Student: The target is a universal stress protein from Telmatobacter sp. DSM 110680: MYKKIMIAFDESAEAKHALSIAVELARVLKADLRILTVSEPLPVYAAFMDSELPGARQALLEERNAFYRNLQSEGIKRAEEHEIAVEGIIVEGDEVQAIIDQIAKWGAELLVIGRRHHSGTVSRVWGGTVHNIAERVQCSILAVS

The starting design is a 65-residue minibinder: MRRRSRRRYERLKRAAKKVYEMAIEEFERLRRRGGAGEVKLDERFRERLYRLFMDELERERREDR

Co-folded model of the target and the binder:
Amino acid sequence: MYKKIMIAFDESAEAKHALSIAVELARVLKADLRILTVSEPLPVYAAFMDSELPGARQALLEERNAFYRNLQSEGIKRAEEHEIAVEGIIVEGDEVQAIIDQIAKWGAELLVIGRRHHSGTVSRVWGGTVHNIAERVQCSILAVS
Amino acid sequence: MRRRSRRRYERLKRAAKKVYEMAIEEFERLRRRGGAGEVKLDERFRERLYRLFMDELERERREDR
Repeated sequence: MYKKIMIAFDESAEAKHALSIAVELARVLKADLRILTVSEPLPVYAAFMDSELPGARQALLEERNAFYRNLQSEGIKRAEEHEIAVEGIIVEGDEVQAIIDQIAKWGAELLVIGRRHHSGTVSRVWGGTVHNIAERVQCSILAVS
Repeated sequence: MRRRSRRRYERLKRAAKKVYEMAIEEFERLRRRGGAGEVKLDERFRERLYRLFMDELERERREDR
């Protein structure tokens, strides 16, 4: 049924739960699994740091990259503990656009994504992201809560 | 480990923003004093900004113990 499964993975508890589900589905279905993490771009004033403060922009970049590499490594390690070979992908950019682009590039048939539980002022973030993706892709989406 | 990496990155982003804002304020001060010429931050001021930024990086290393 699904032979290409993509999981959008970040540091949230919801994403970690979604990863567990994606790994189990890939195992049962004998599907290929890709773990996608979207890295935020450096702030626009990073160009100032490059020109005025030698080495500072590079230090900021290294810390960002270390964070996202560690996150990916943990996701891959979890999948490998269940004997699933996975490919990890980190792309820089807007989260929604990056997910759409990677789905199309690889031909993902199922996107697994964590459903964020936000009480209070930020409860809308979850619906916006999933809704925007669903309007623009042909693959199935599993939102895990 | 991931939690510590996120805090380091967030703190460093804030330090970078602070340094940028301090530089912009200094550029404006020098521009009003200097008139039409090209305005550049002097080396001592740049070193102070750099040290402020890099002190945050070093602080996080010690806190990771």

How does it sit?

Tutor: All structures and binding changes here are computed predictions, unconfirmed by measurement. The binder lays two helices against the target. Its Ala16, Val19, Tyr20, Ala23, Leu49 and Phe53 cover a hydrophobic patch formed by the target's Tyr45, Phe48, Met49, Leu53 and Ala56. Around it, binder arginines and a lysine pair with target glutamates.

Student: Does binding rise after Leu41Arg?

Tutor: No, it is predicted to fall sharply. The binder's loop residue Leu41 only grazes the target's Phe48 and Glu52, yet with arginine no reliable pose emerges. Perhaps leucine helps organize the loop.

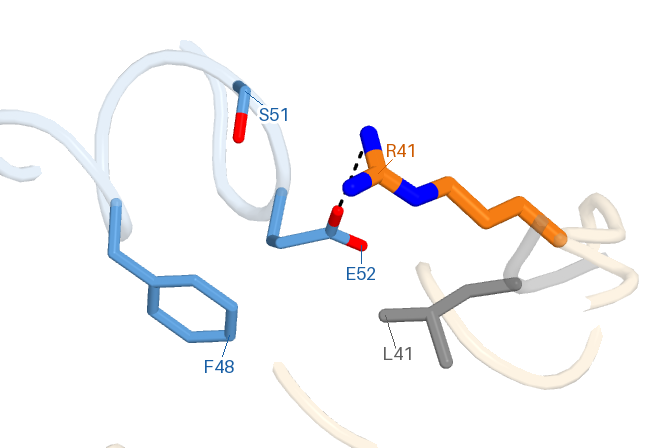
Leu41Arg near the target's Phe48, Ser51 and Glu52, with the old side chain gray, the new one orange and target residues blue. These views use one predicted model apiece and draw its polar contacts as dashes; the discussion ignores those that don't recur across predictions.

Student: How would you describe the impact of Tyr20Trp?

Tutor: Negligible, by prediction. Either ring on the first helix rests against the target's Tyr45 and Phe48, so the larger one finds no new partner.

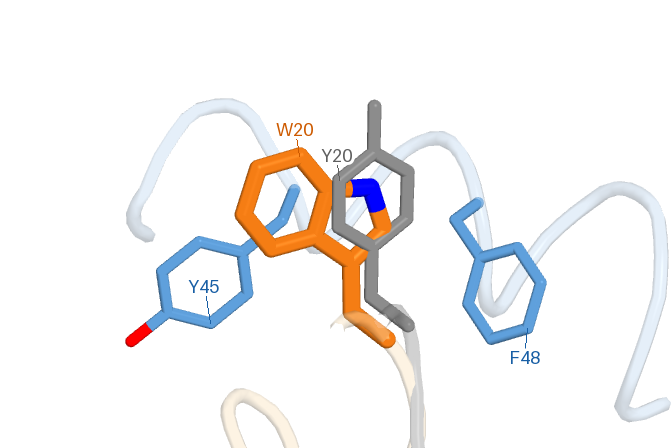
Tyr20Trp with the target's Tyr45 and Phe48.

Student: Would Met1Ser with Met54Phe make a stronger or weaker candidate?

Tutor: Stronger, the model suggests, and this mutant becomes the current lead. Neither methionine had a lasting target contact. Now Ser1 brushes the target's Asn70, and Phe54, on the second helix, covers the target's Gly55 and Ala56, small residues that leave room for a ring. The binder's Arg61 also gains a salt bridge to Glu63, while its Tyr50 leaves Leu53. The two replacements cannot be credited separately.

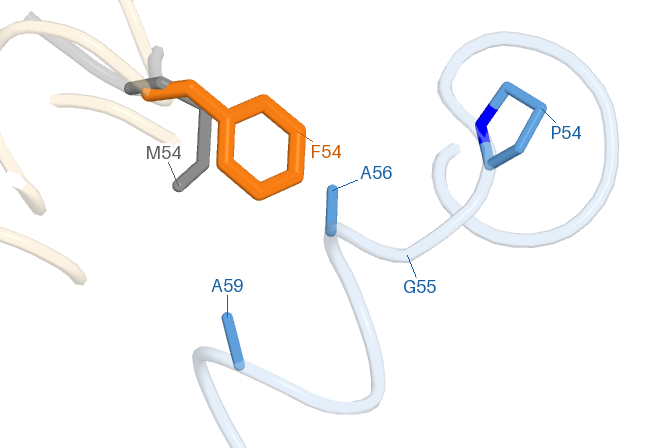
Met54Phe with the target's Pro54, Gly55, Ala56 and Ala59.

Student: Pick the word for Lys17Arg: stronger or weaker?

Tutor: Neither; predicted binding is about equal. Both long, positive side chains lie against the target's Tyr45.

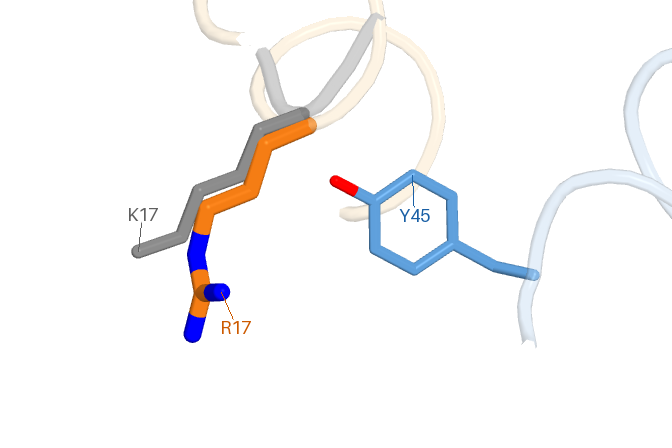
Lys17Arg with the target's Tyr45.

Student: Does Ala16His raise binding?

Tutor: No, it is expected to stay flat. Alanine touches the target's Met49, and histidine also reaches Tyr45, Ala46 and Leu60. Other contacts come and go, with the binder's Val19 losing Leu53 and its Phe53 losing Met49, so gains and losses may cancel.

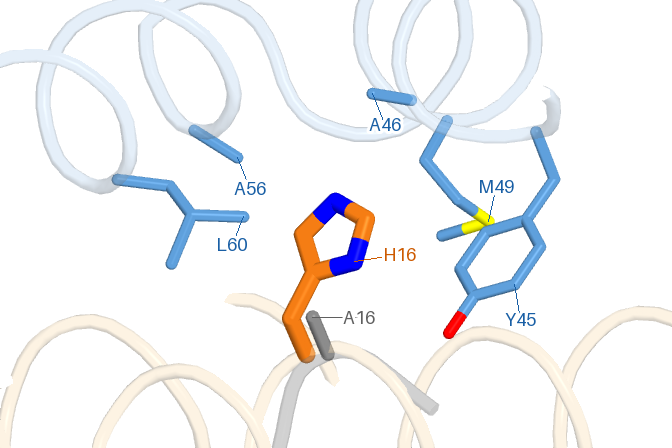
Ala16His with the target's Tyr45, Ala46, Met49 and Leu60.

Student: What is the impact of Leu41Gln?

Tutor: Negative, in the prediction. Glutamine skims the target's Glu52 just as leucine does, so that contact doesn't explain it. As with arginine, a polar side chain may support the loop less well.

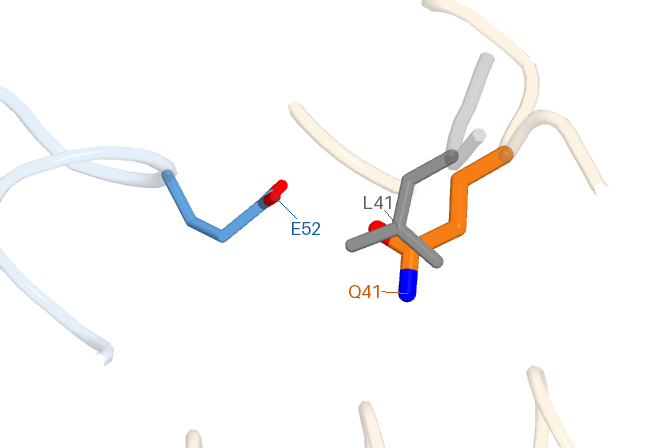
Leu41Gln with the target's Glu52.

Student: Is Arg6Glu a stronger or weaker candidate?

Tutor: Neither; it is modelled as equivalent. Arg6, on the first helix, touches the target's Phe67 and forms a salt bridge with Glu11. Glutamate keeps neither contact, which suggests both are dispensable.

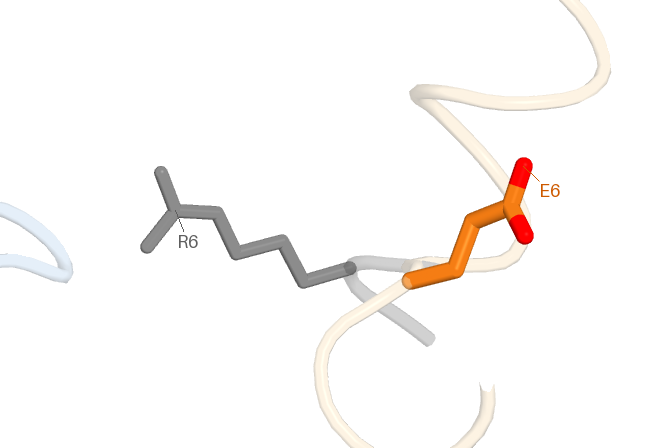
Arg6Glu, with the old binder laid onto the new pose and no target residue close enough to draw.

Student: Stronger or weaker for Lys17Leu with Arg46Lys?

Tutor: About equal, as computed. Leucine keeps lysine's contact with the target's Tyr45. On the second helix, Lys46 loses arginine's salt bridge to the target's Glu52, only brushing that residue and Leu53. We keep the current lead.

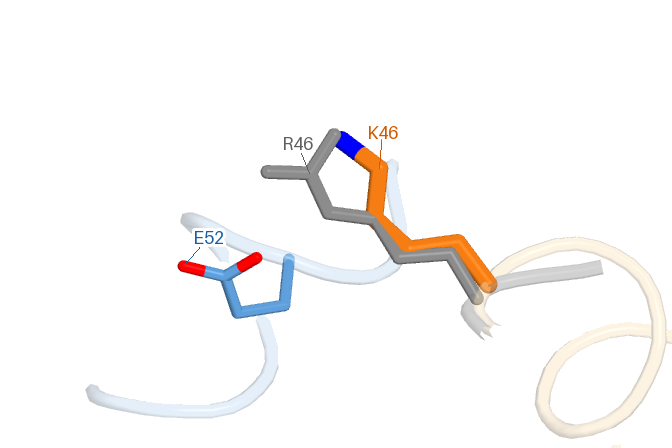
Arg46Lys with the target's Glu52.

Student: Does binding rise with Leu41His?

Tutor: No, the prediction is that it falls. Histidine keeps the faint touch on the target's Glu52, while elsewhere the binder's Arg61 loses its bridge to Glu63. Three polar replacements now fare worse, suggesting that leucine's hydrophobicity or shape matters in this loop.

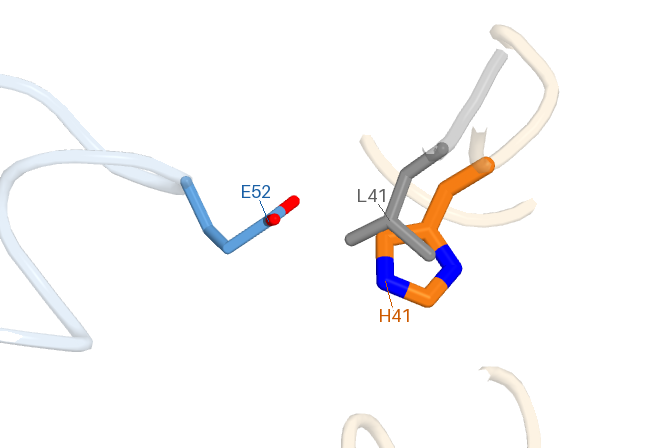
Leu41His with the target's Glu52.

Student: How would you describe the effect of Glu60Ile?

Tutor: Positive, according to the model, so it joins the current lead. Neither side chain at this second-helix position holds a target contact. However, the binder's Leu12, Ala16 and Val19 gain packing on the target's Ala59, Leu60 and Met49, respectively, while its Tyr9 loses Leu60 and Phe67. The benefit may be indirect, through reseated helices or less negative charge near an acidic surface.

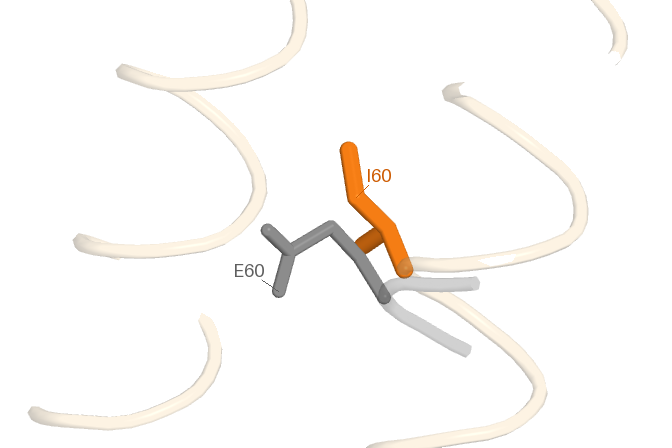
Glu60Ile, with no target residue close enough to draw.

Student: Would Leu12Trp with Phe53Tyr be a stronger or weaker candidate?

Tutor: Much weaker, by prediction. Trp12 keeps leucine's partners, the target's Ala59, Leu60 and Glu63. The binder's Phe53 reaches Met49, Leu53, Ala56, Ala59 and Leu60, whereas tyrosine retains only Met49 and Ala56, adding a hydrogen bond to the Ala56 backbone. The binder's Ala16 and Val19 lose packing too. Extra bulk or a hydroxyl may disturb this nonpolar patch, but neither replacement can be blamed alone.

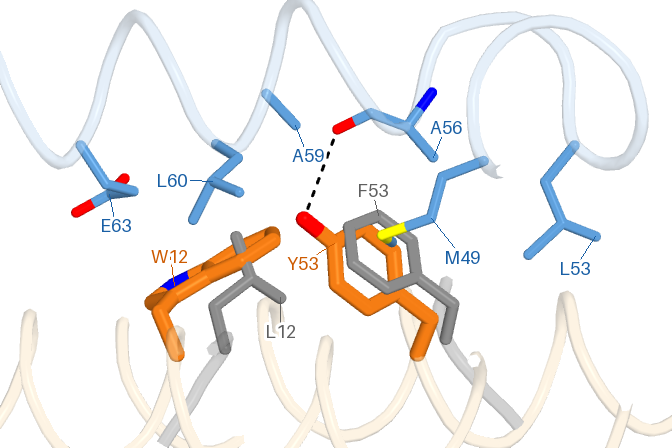
Leu12Trp and Phe53Tyr with the target's Met49, Leu53, Ala56, Ala59, Leu60 and Glu63.

Student: Which word fits Phe53Leu, stronger or weaker?

Tutor: Weaker is the prediction. Of phenylalanine's partners on the target, leucine keeps only Ala56. Being hydrophobic seems insufficient, probably because it takes the broad ring to span the patch.

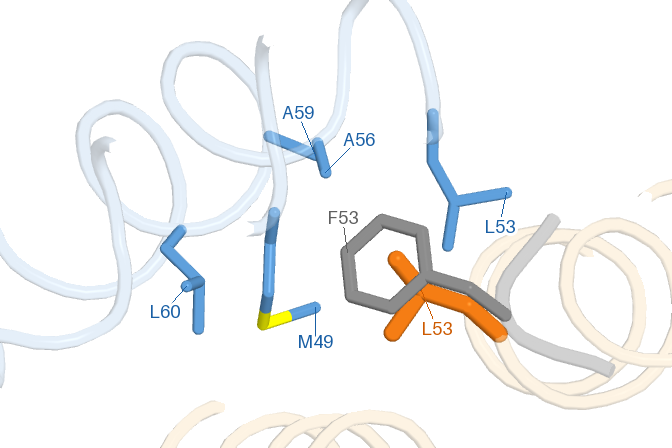
Phe53Leu with the target's Met49, Leu53, Ala56, Ala59 and Leu60.

Student: Does binding go up after Arg46His?

Tutor: No, computed binding stays level. Histidine keeps arginine's hydrogen bond to the backbone of the target's Glu52 and swaps the salt bridge for another hydrogen bond. A positive charge appears optional here.

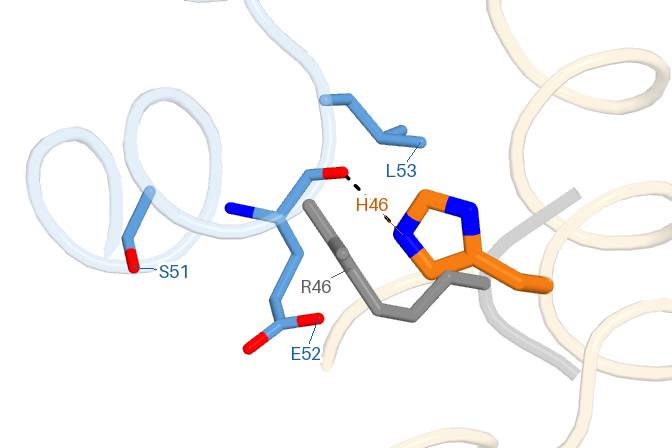
Arg46His with the target's Ser51, Glu52 and Leu53.

Student: And the impact of Arg2Ala?

Tutor: Positive, the model indicates, and it enters the current lead. At the start of the first helix, Arg2 bridges to the target's Glu74 but also sits near its positive Lys16. Alanine keeps contact with the target's Leu71, adds Asn70 and hydrogen-bonds to Glu74 through its own backbone. Less repulsion and a closer fit plausibly outweigh the lost bridge.

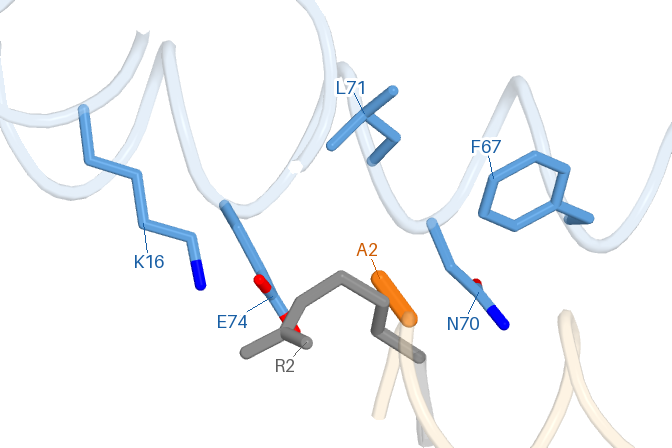
Arg2Ala with the target's Lys16, Asn70, Leu71 and Glu74.

Student: Is Phe45Met a stronger or weaker candidate?

Tutor: Neither; it is predicted to be equivalent. This second-helix position has no persistent target contact with either side chain.

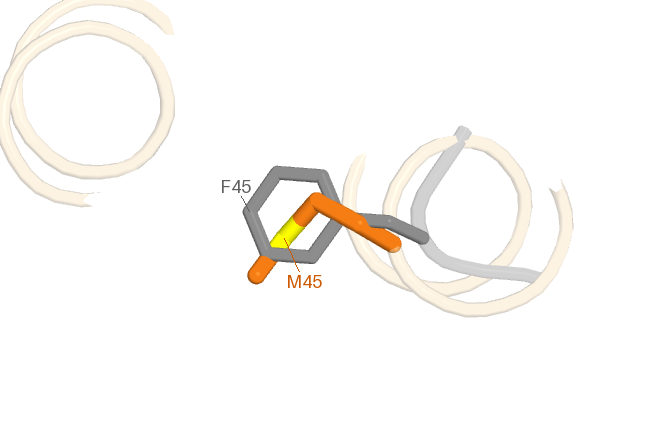
Phe45Met, with no target residue close enough to draw.

Student: Stronger or weaker for Arg33Glu?

Tutor: About equal, as modelled. Neither residue at this first-helix position engages the target, which may be why reversing the charge matters little.

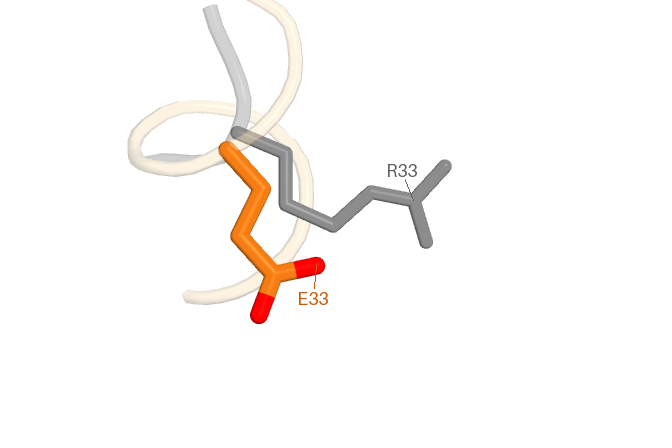
Arg33Glu, with no target residue close enough to draw.

Student: Does Lys17Leu by itself raise binding?

Tutor: No, predicted binding stays flat. Lysine, arginine and leucine all lean on the target's Tyr45, so their carbon chains probably matter more than any charge.

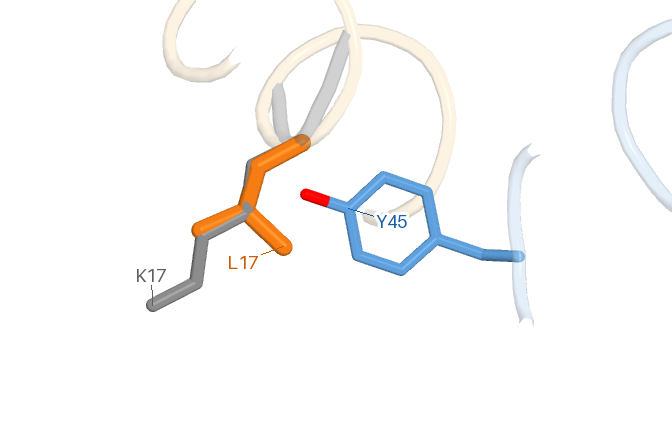
Lys17Leu with the target's Tyr45.

Student: Which design is best overall?

Tutor: The current lead, carrying Met1Ser, Arg2Ala, Met54Phe and Glu60Ile. It is predicted to bind far better than the start, with a confidently modelled interface. Its sequence is: SARRSRRRYERLKRAAKKVYEMAIEEFERLRRRGGAGEVKLDERFRERLYRLFFDELERIRREDR

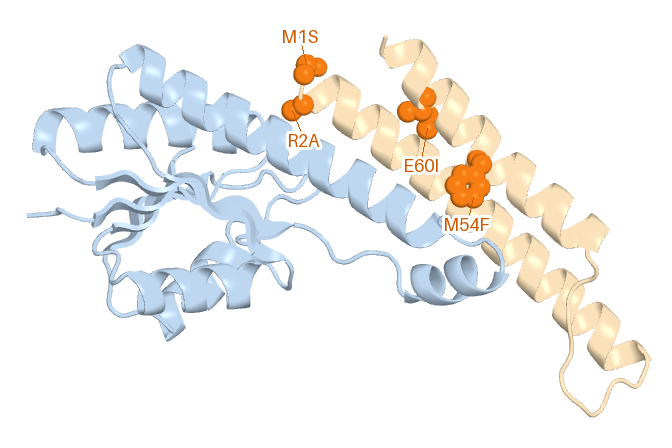
The final complex, with the target pale blue, the binder pale orange and side chains that differ from the start as orange spheres.

Student: What does this target want from a binder?

Tutor: The predictions favor nonpolar coverage of the target's surface from Tyr45 to Leu60. On the binder, that means phenylalanine at 53, surrounded by Leu12, Ala16, Val19, Tyr20, Leu49 and Phe54, although Phe54's benefit is seen only together with Ser1. They also favor leucine at loop position 41, a small neutral residue at 2, and isoleucine over glutamate at 60.

The binder's Arg8, Lys13 and Arg61 pair with target glutamates and Tyr9 hydrogen-bonds to Glu40, but their individual value is untested. Binder positions 6, 16, 17, 20, 33, 45 and 46 tolerate the replacements tried. The predictions argue against polar residues at 41, shrinking Phe53 to leucine, combining Trp12 with Tyr53, and keeping arginine at 2 beside the target's Lys16.